# Minibinder mutants against the antitoxin SocA-like Panacea domain-containing protein

The target is the antitoxin SocA-like Panacea domain-containing protein from Hyphomicrobiales.

Target sequence: MTRRDLLLSILAAANGQPYEPVQIQKATFLVLTNLPWLVDEGPAFAFEPYDYGPFDRAVYAEAEQLARDGLAVVRPSPSGRWKTYAASDAGVARGREAMAGLAPEFAHYVDDIARWVRAQDFGTLVRSIYEAYPGMRANSVFVDHRR

Starting binder sequence: MSERKKEKLKQLKAFVKEFKRIGKKKNRSSEDRERVRQLGRQFIQKLRQLPEVSSQDEAEEAAAQ

Structure prediction before any mutation:
């Protein structure tokens, strides 16, 4: 699949519920870290260490393109400080079609990652990633409070 | 602490390796499919195992990305 199809699958896994920016970045990262061969057509995502761990701005660019095509909804958060990302109704349908092209065991992993990531608060998610991938701390501005 | 982190990193690399080994197969057995499901659950369980929990107000930091 393309990286666009993968991102749409991740958005659709939440069935129209929104992702925060850190959540969509980390869900995409965690899927591709274990299943890198899923993107076998066109450009790949290239996650690099950034302020809060692995990041590729192309994730946001693909989400914006999906929104232009009517498959995603990009909205300001209630505070207006950041965007949220969700599949539209059409995007959920198309993302489920993309998921159906995956072997069921890999589609299940995508669902599990999406669910877990969306259940985490920001700090827990960032800490979990840094604990698992310590090289992603290289440009961190995250303050890790300990006693 | 360094030993626990080294073991966790080794285990995380093992997940990627095993996912790749099974994912390269043209035909996956029922055992292969079950192994992938177990790997996914085990990987998420490892992410949940944090040594410490921050008391910082983290809702406001969501905007930083």

All structures and binding outcomes described here come from computation rather than experiment.

## Q56E

Swapping glutamine for glutamate in binder helix 3 leaves predicted binding unchanged from the starting design, which stays the running best. Neither side chain makes lasting contact with the target, so the added negative charge apparently has no partner to attract or repel.

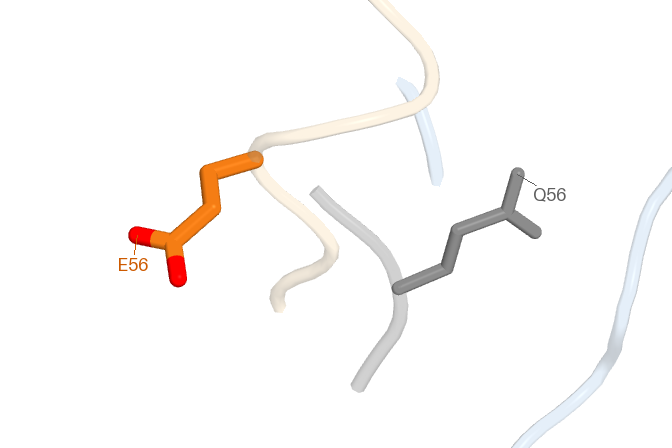
Q56E with the old binder overlaid on the new pose, the old side chain gray and the new one orange; target residues, blue in close-ups, are too distant to appear. Only one of the repeated predictions is pictured each time, with dashes for its possible hydrogen bonds; the text counts only contacts that most of the models share.

## A63I

With isoleucine replacing Ala63 in binder helix 3, predicted binding is unchanged. Alanine only grazes target Arg81, whereas the larger isoleucine rests against target Glu20, Pro21 and Trp82. The extra contact brings no evident benefit, and the mutation is not kept.

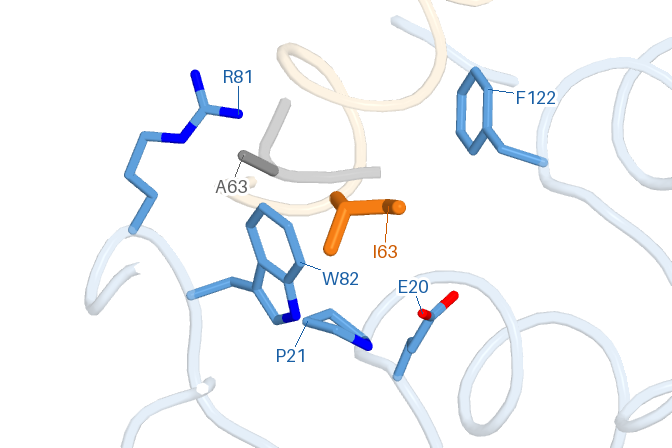
A63I beside target Glu20, Pro21, Arg81, Trp82 and Phe122.

## R28L

Leucine in place of Arg28, in the loop between binder helices 1 and 2, sharply reduces predicted binding. Arginine forms a salt bridge with target Glu105 and lies against target Phe106. Leucine cannot supply the charge, a likely cause of the drop, but the mutant cannot be placed reliably on the target, so its contacts are unknown. Arg28 stays.

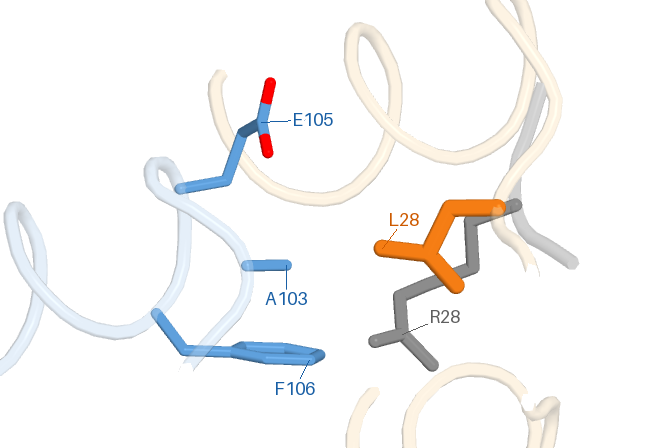
R28L with target Ala103, Glu105 and Phe106.

## A64S

Predicted binding is unchanged when Ala64, in the binder's C-terminal tail, becomes serine. Neither residue engages the target steadily, which probably explains why the added hydroxyl matters so little. The starting design remains the running best.

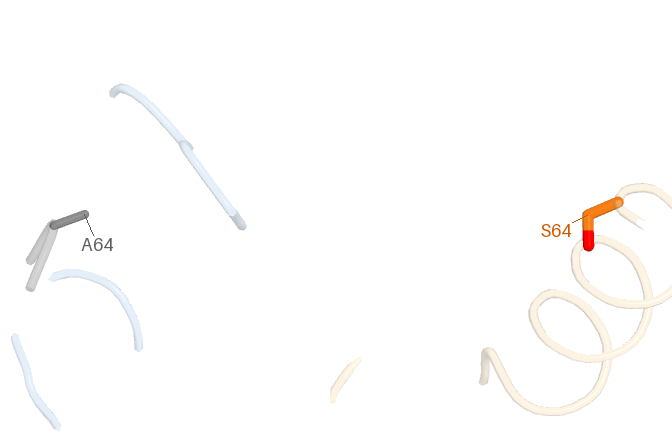
A64S with the old binder overlaid on the new pose and no target residue near enough to draw.

## S54A

Changing Ser54 to alanine in binder helix 3 leaves predicted binding unchanged. Serine has no stable partner, while alanine's methyl group meets target Gly123. So small a contact seems to add little, and the mutation is set aside.

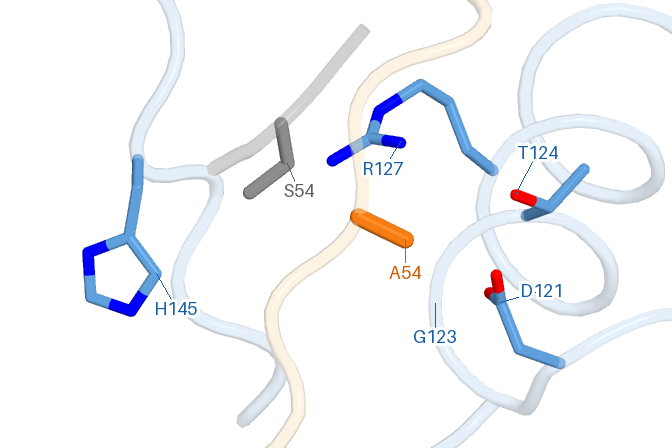
S54A near target Asp121, Gly123, Thr124, Arg127 and His145.

## V36T

Threonine at position 36 of binder helix 2 greatly reduces predicted binding. Valine sits against target Glu105 and Phe106, and the mutant has no dependable modelled placement. Threonine has nearly the same shape but trades a methyl for a hydroxyl, which suggests that this spot beside an aromatic ring needs a nonpolar surface. The binder keeps Val36.

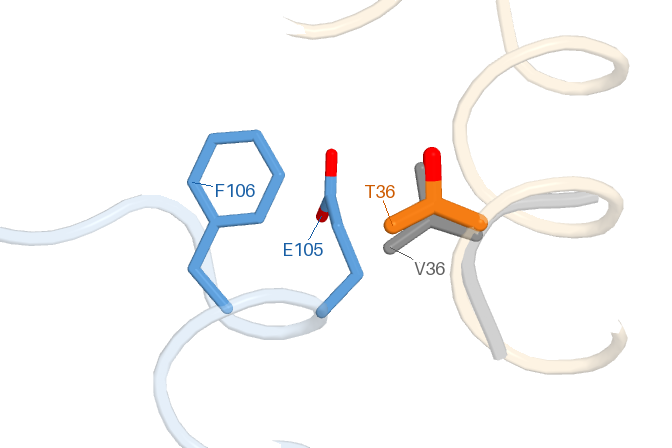
V36T next to target Glu105 and Phe106.

## R28N

When binder loop residue Arg28 becomes asparagine, predicted binding is strongly reduced. The mutant's position on the target is uncertain, but a short, neutral amide cannot reproduce arginine's salt bridge to target Glu105 and offers less surface to target Phe106. Polarity alone appears insufficient, and the mutation is dropped.

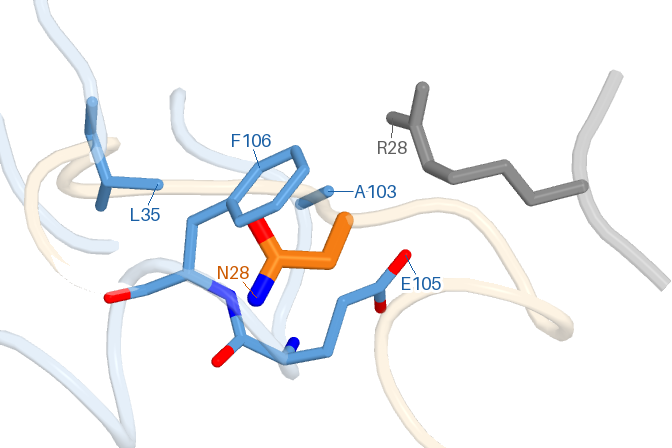
R28N overlaid on the earlier design's pose, with target Leu35, Ala103, Glu105 and Phe106.

## G40L

Replacing Gly40 in binder helix 2 with leucine reduces predicted binding by a wide margin. Glycine just brushes target Tyr109, and no trustworthy arrangement emerges for the mutant. Having no side chain may let the helix approach the tyrosine closely, leaving no room for leucine. Glycine is retained.

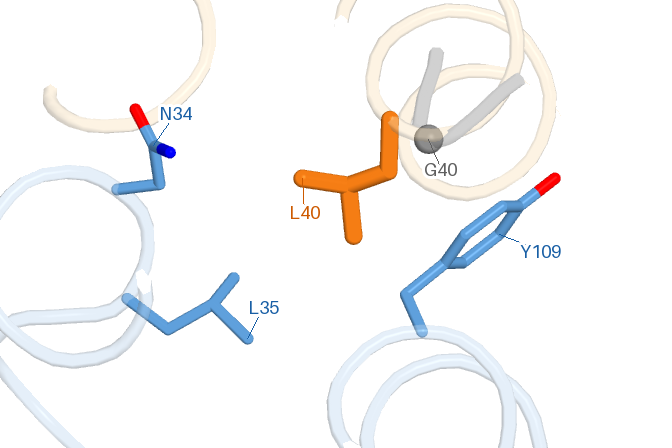
G40L with target Asn34, Leu35 and Tyr109.

## I44L

Predicted binding is unchanged by exchanging Ile44 for leucine in binder helix 2. Both isomers contact target Asp112, Ile113 and Trp116, and leucine also reaches target Tyr109. The binder shifts, and its Phe43 loses contact with target Leu30 and Ile113. Gains and losses may cancel, and the running best keeps isoleucine.

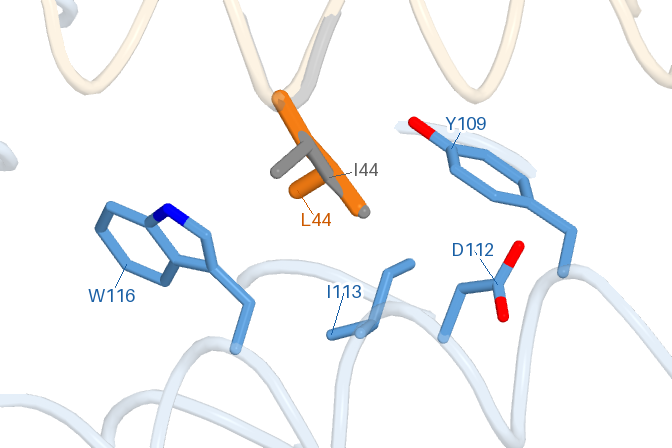
I44L among target Tyr109, Asp112, Ile113 and Trp116.

## R28D

Aspartate at binder loop position 28 leaves predicted binding far reduced. It puts a negative charge where arginine pairs with target Glu105, so repulsion is plausible, though the modelled complex is too uncertain to show it. Since neutral leucine and asparagine also fare badly, loss of the long, positive side chain is the simplest shared explanation. Arginine stays.

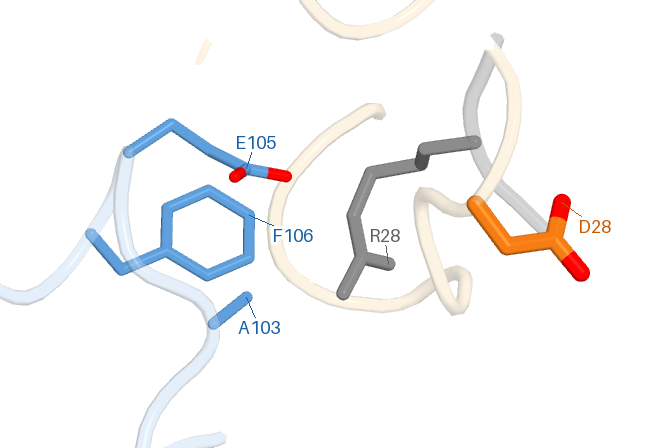
R28D overlaid on the earlier design's pose, with target Ala103, Glu105 and Phe106.

## I44M

Putting methionine at position 44 of binder helix 2 severely reduces predicted binding. Isoleucine nestles against target Asp112, Ile113 and Trp116, while the mutant yields no reliable contacts to compare. Because leucine is tolerated, the site may prefer a compact, branched hydrophobic group to a long, flexible one. The mutation is discarded.

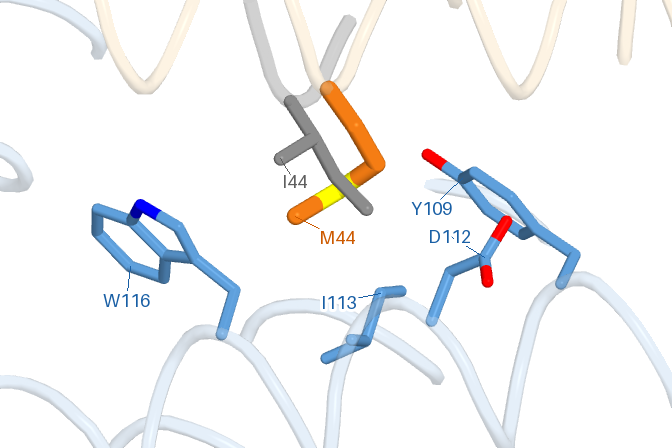
I44M with target Tyr109, Asp112, Ile113 and Trp116.

## R48Q

Predicted binding is improved when Arg48, near the end of binder helix 2, becomes glutamine. Both residues lean on target Trp116, and the shorter, neutral amide may suit the indole ring better. Elsewhere, binder Lys5 gains a salt bridge to target Glu131 and binder Lys20 meets target Pro36, while the binder's Val16 and Phe19 ease away from target Thr33 and Trp37, respectively. These mixed changes do not establish a cause. The mutant becomes the running best.

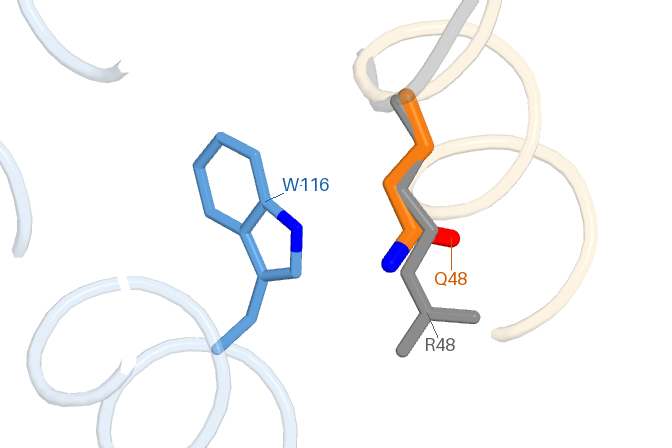
R48Q beside target Trp116.

## E61M

On the R48Q background, methionine in place of Glu61 in binder helix 3 leaves predicted binding unchanged. Glutamate touches target Phe142, whereas methionine lies against target Glu20, Trp82 and Phe122. As with A63I, reaching this patch offers no apparent advantage, and the mutation is not carried forward.

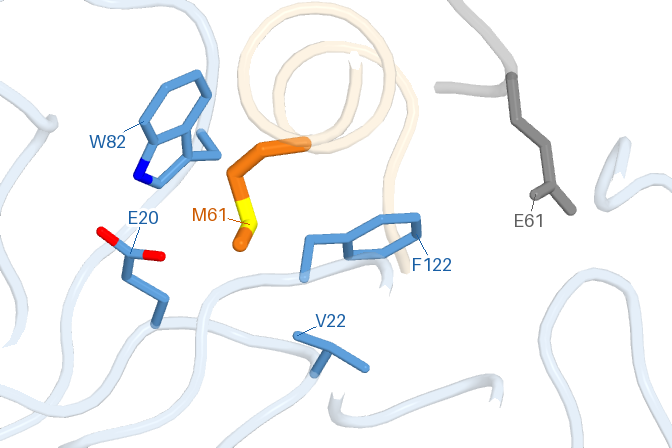
E61M with the old binder overlaid on the new pose, showing target Glu20, Val22, Trp82 and Phe122.

## K5N

Substituting asparagine for Lys5 in binder helix 1 leaves predicted binding unchanged. Lysine rests on target Glu131 and forms a salt bridge with it, while asparagine has no lasting contact. The binder shifts, and its Leu47 gains a backbone hydrogen bond to target Ser128. The salt bridge appears either dispensable or compensated, and R48Q remains the running best.

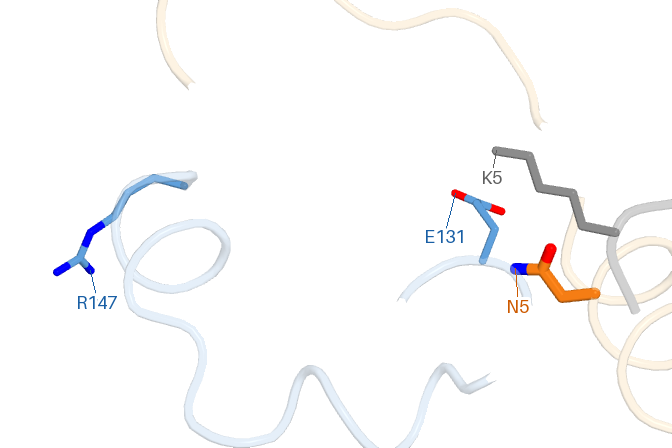
K5N with target Glu131 and Arg147.

## G40A

Alanine at position 40 of binder helix 2 reduces predicted binding. Its methyl group presses on target Tyr109, which glycine only skims. The loss is smaller than with leucine, consistent with a tight space where crowding grows with side-chain size. The binder keeps Gly40.

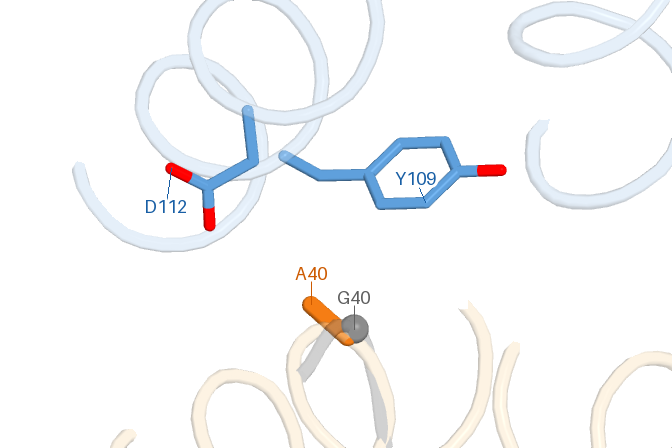
G40A beside target Tyr109 and Asp112.

## V16E

With glutamate replacing Val16 in binder helix 1, predicted binding is improved. Valine has only glancing contact with target Thr33 and Asn34 in the running best, while glutamate settles against Thr33 as the binder shifts. A longer, polar side chain may suit these polar neighbours, though no new salt bridge or hydrogen bond accounts for the gain. V16E joins R48Q in the running best.

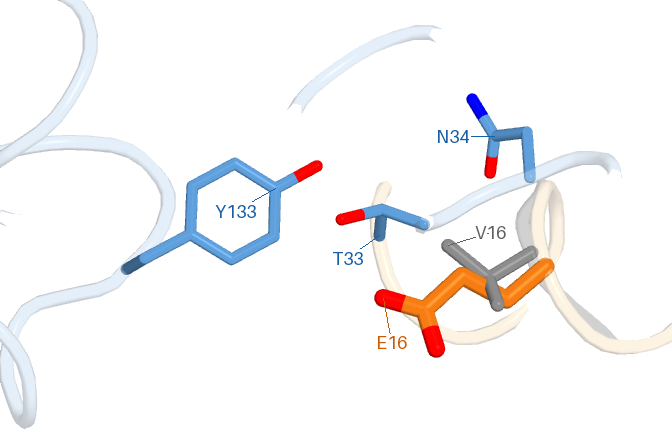
V16E near target Thr33, Asn34 and Tyr133.

## K5L

Leucine at position 5 of binder helix 1 greatly improves predicted binding. Lysine makes only marginal contact with target Glu131 in this background, whereas leucine lies against it. The binder repositions: its Arg4 forms a salt bridge with target Glu131, its Phe43 contacts target Asn34, and its Gln48 hydrogen-bonds to target Trp116.

Asparagine also removed the charge, without benefit, although in an earlier background. The gain may therefore come from leucine's nonpolar surface meeting the carbon portion of the glutamate side chain and helping seat the binder. K5L is carried forward with V16E and R48Q.

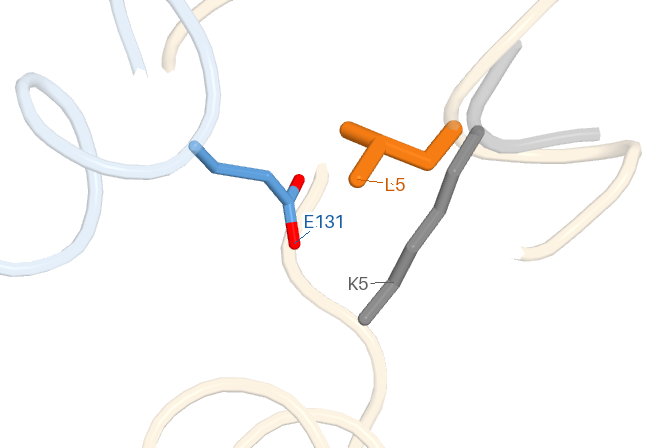
K5L next to target Glu131.

## S55L

Predicted binding is unchanged when Ser55 in binder helix 3 becomes leucine. Serine lightly touches target Glu131, and after a shift in pose leucine has no steady partner. Its hydrophobic surface seems to go unused, so the running best stands.

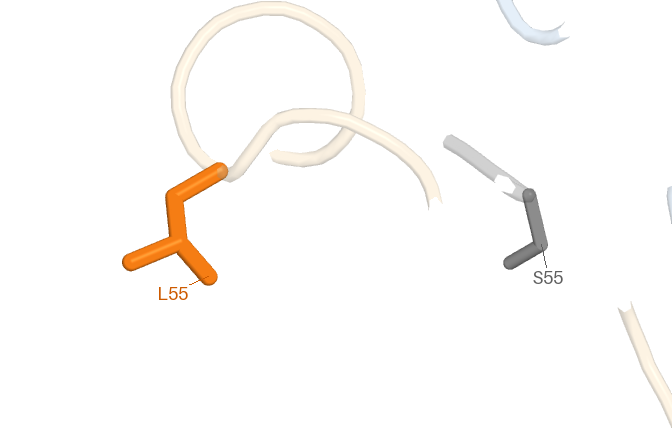
S55L with the old binder overlaid on the new pose and no target residue within drawing range.

## P51A

Alanine in place of Pro51, in the loop after binder helix 2, sharply reduces predicted binding. Proline only grazes target Glu131, and alanine only grazes target Thr124 and Ser128. The binder shifts, however, and despite some new contacts, its Arg4 and Lys8 lose their salt bridges to target Glu131 and its Lys20 leaves target Pro36. Proline's rigid backbone probably helps position the surrounding helices, and it is retained.

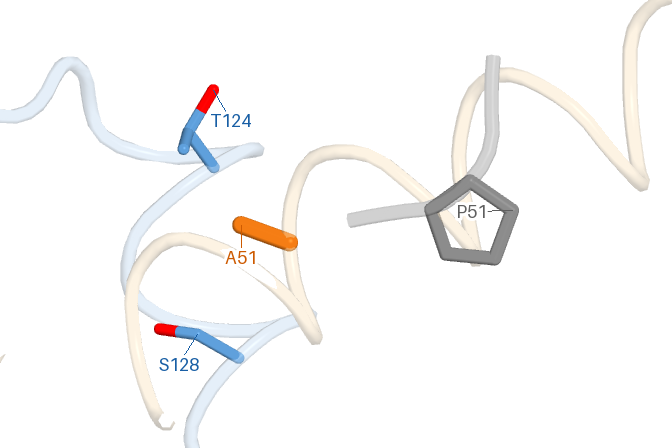
P51A with the old binder overlaid on the new pose, showing target Thr124 and Ser128.

## Final design: K5L, V16E and R48Q

The best design overall combines K5L, V16E and R48Q. Its predicted binding is greatly improved over the start, and its interface is modelled with confidence.

Final binder sequence: MSERLKEKLKQLKAFEKEFKRIGKKKNRSSEDRERVRQLGRQFIQKLQQLPEVSSQDEAEEAAAQ

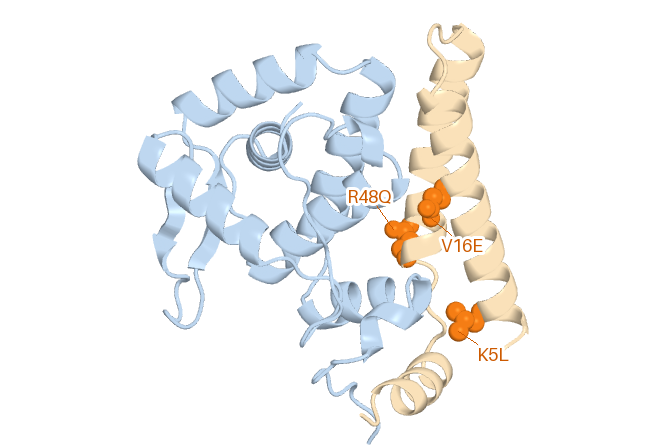
The final complex, with the target pale blue, the binder pale orange and the side chains changed by K5L, V16E and R48Q as orange spheres.

## What the target wants from a binder

The predictions favor a hydrophobic core presented by binder helices 1 and 2. The binder's Phe19, Phe43, Ile44 and Leu47 together cover target Leu30, Leu35, Tyr109, Ile113 and Trp116. Of these binder positions only 44 was varied, and it accepts isoleucine or leucine. Nearby, the binder does best with glycine at 40, nonpolar valine at 36 and arginine at 28 to pair with target Glu105.

Around target Glu131, the favored binder has leucine at 5, salt bridges from Arg4 and Lys8, and proline at 51, probably for loop shape. Glutamine is preferred to arginine at binder position 48, beside target Trp116. Glutamate is preferred to valine at binder position 16, although it keeps no steady contact in the final complex.

The predictions argue against removing the binder's Arg28 or Pro51, making position 36 polar, enlarging position 40 or placing methionine at 44. The mutations tried in helix 3 and the tail leave predicted binding unchanged, even when they add contacts.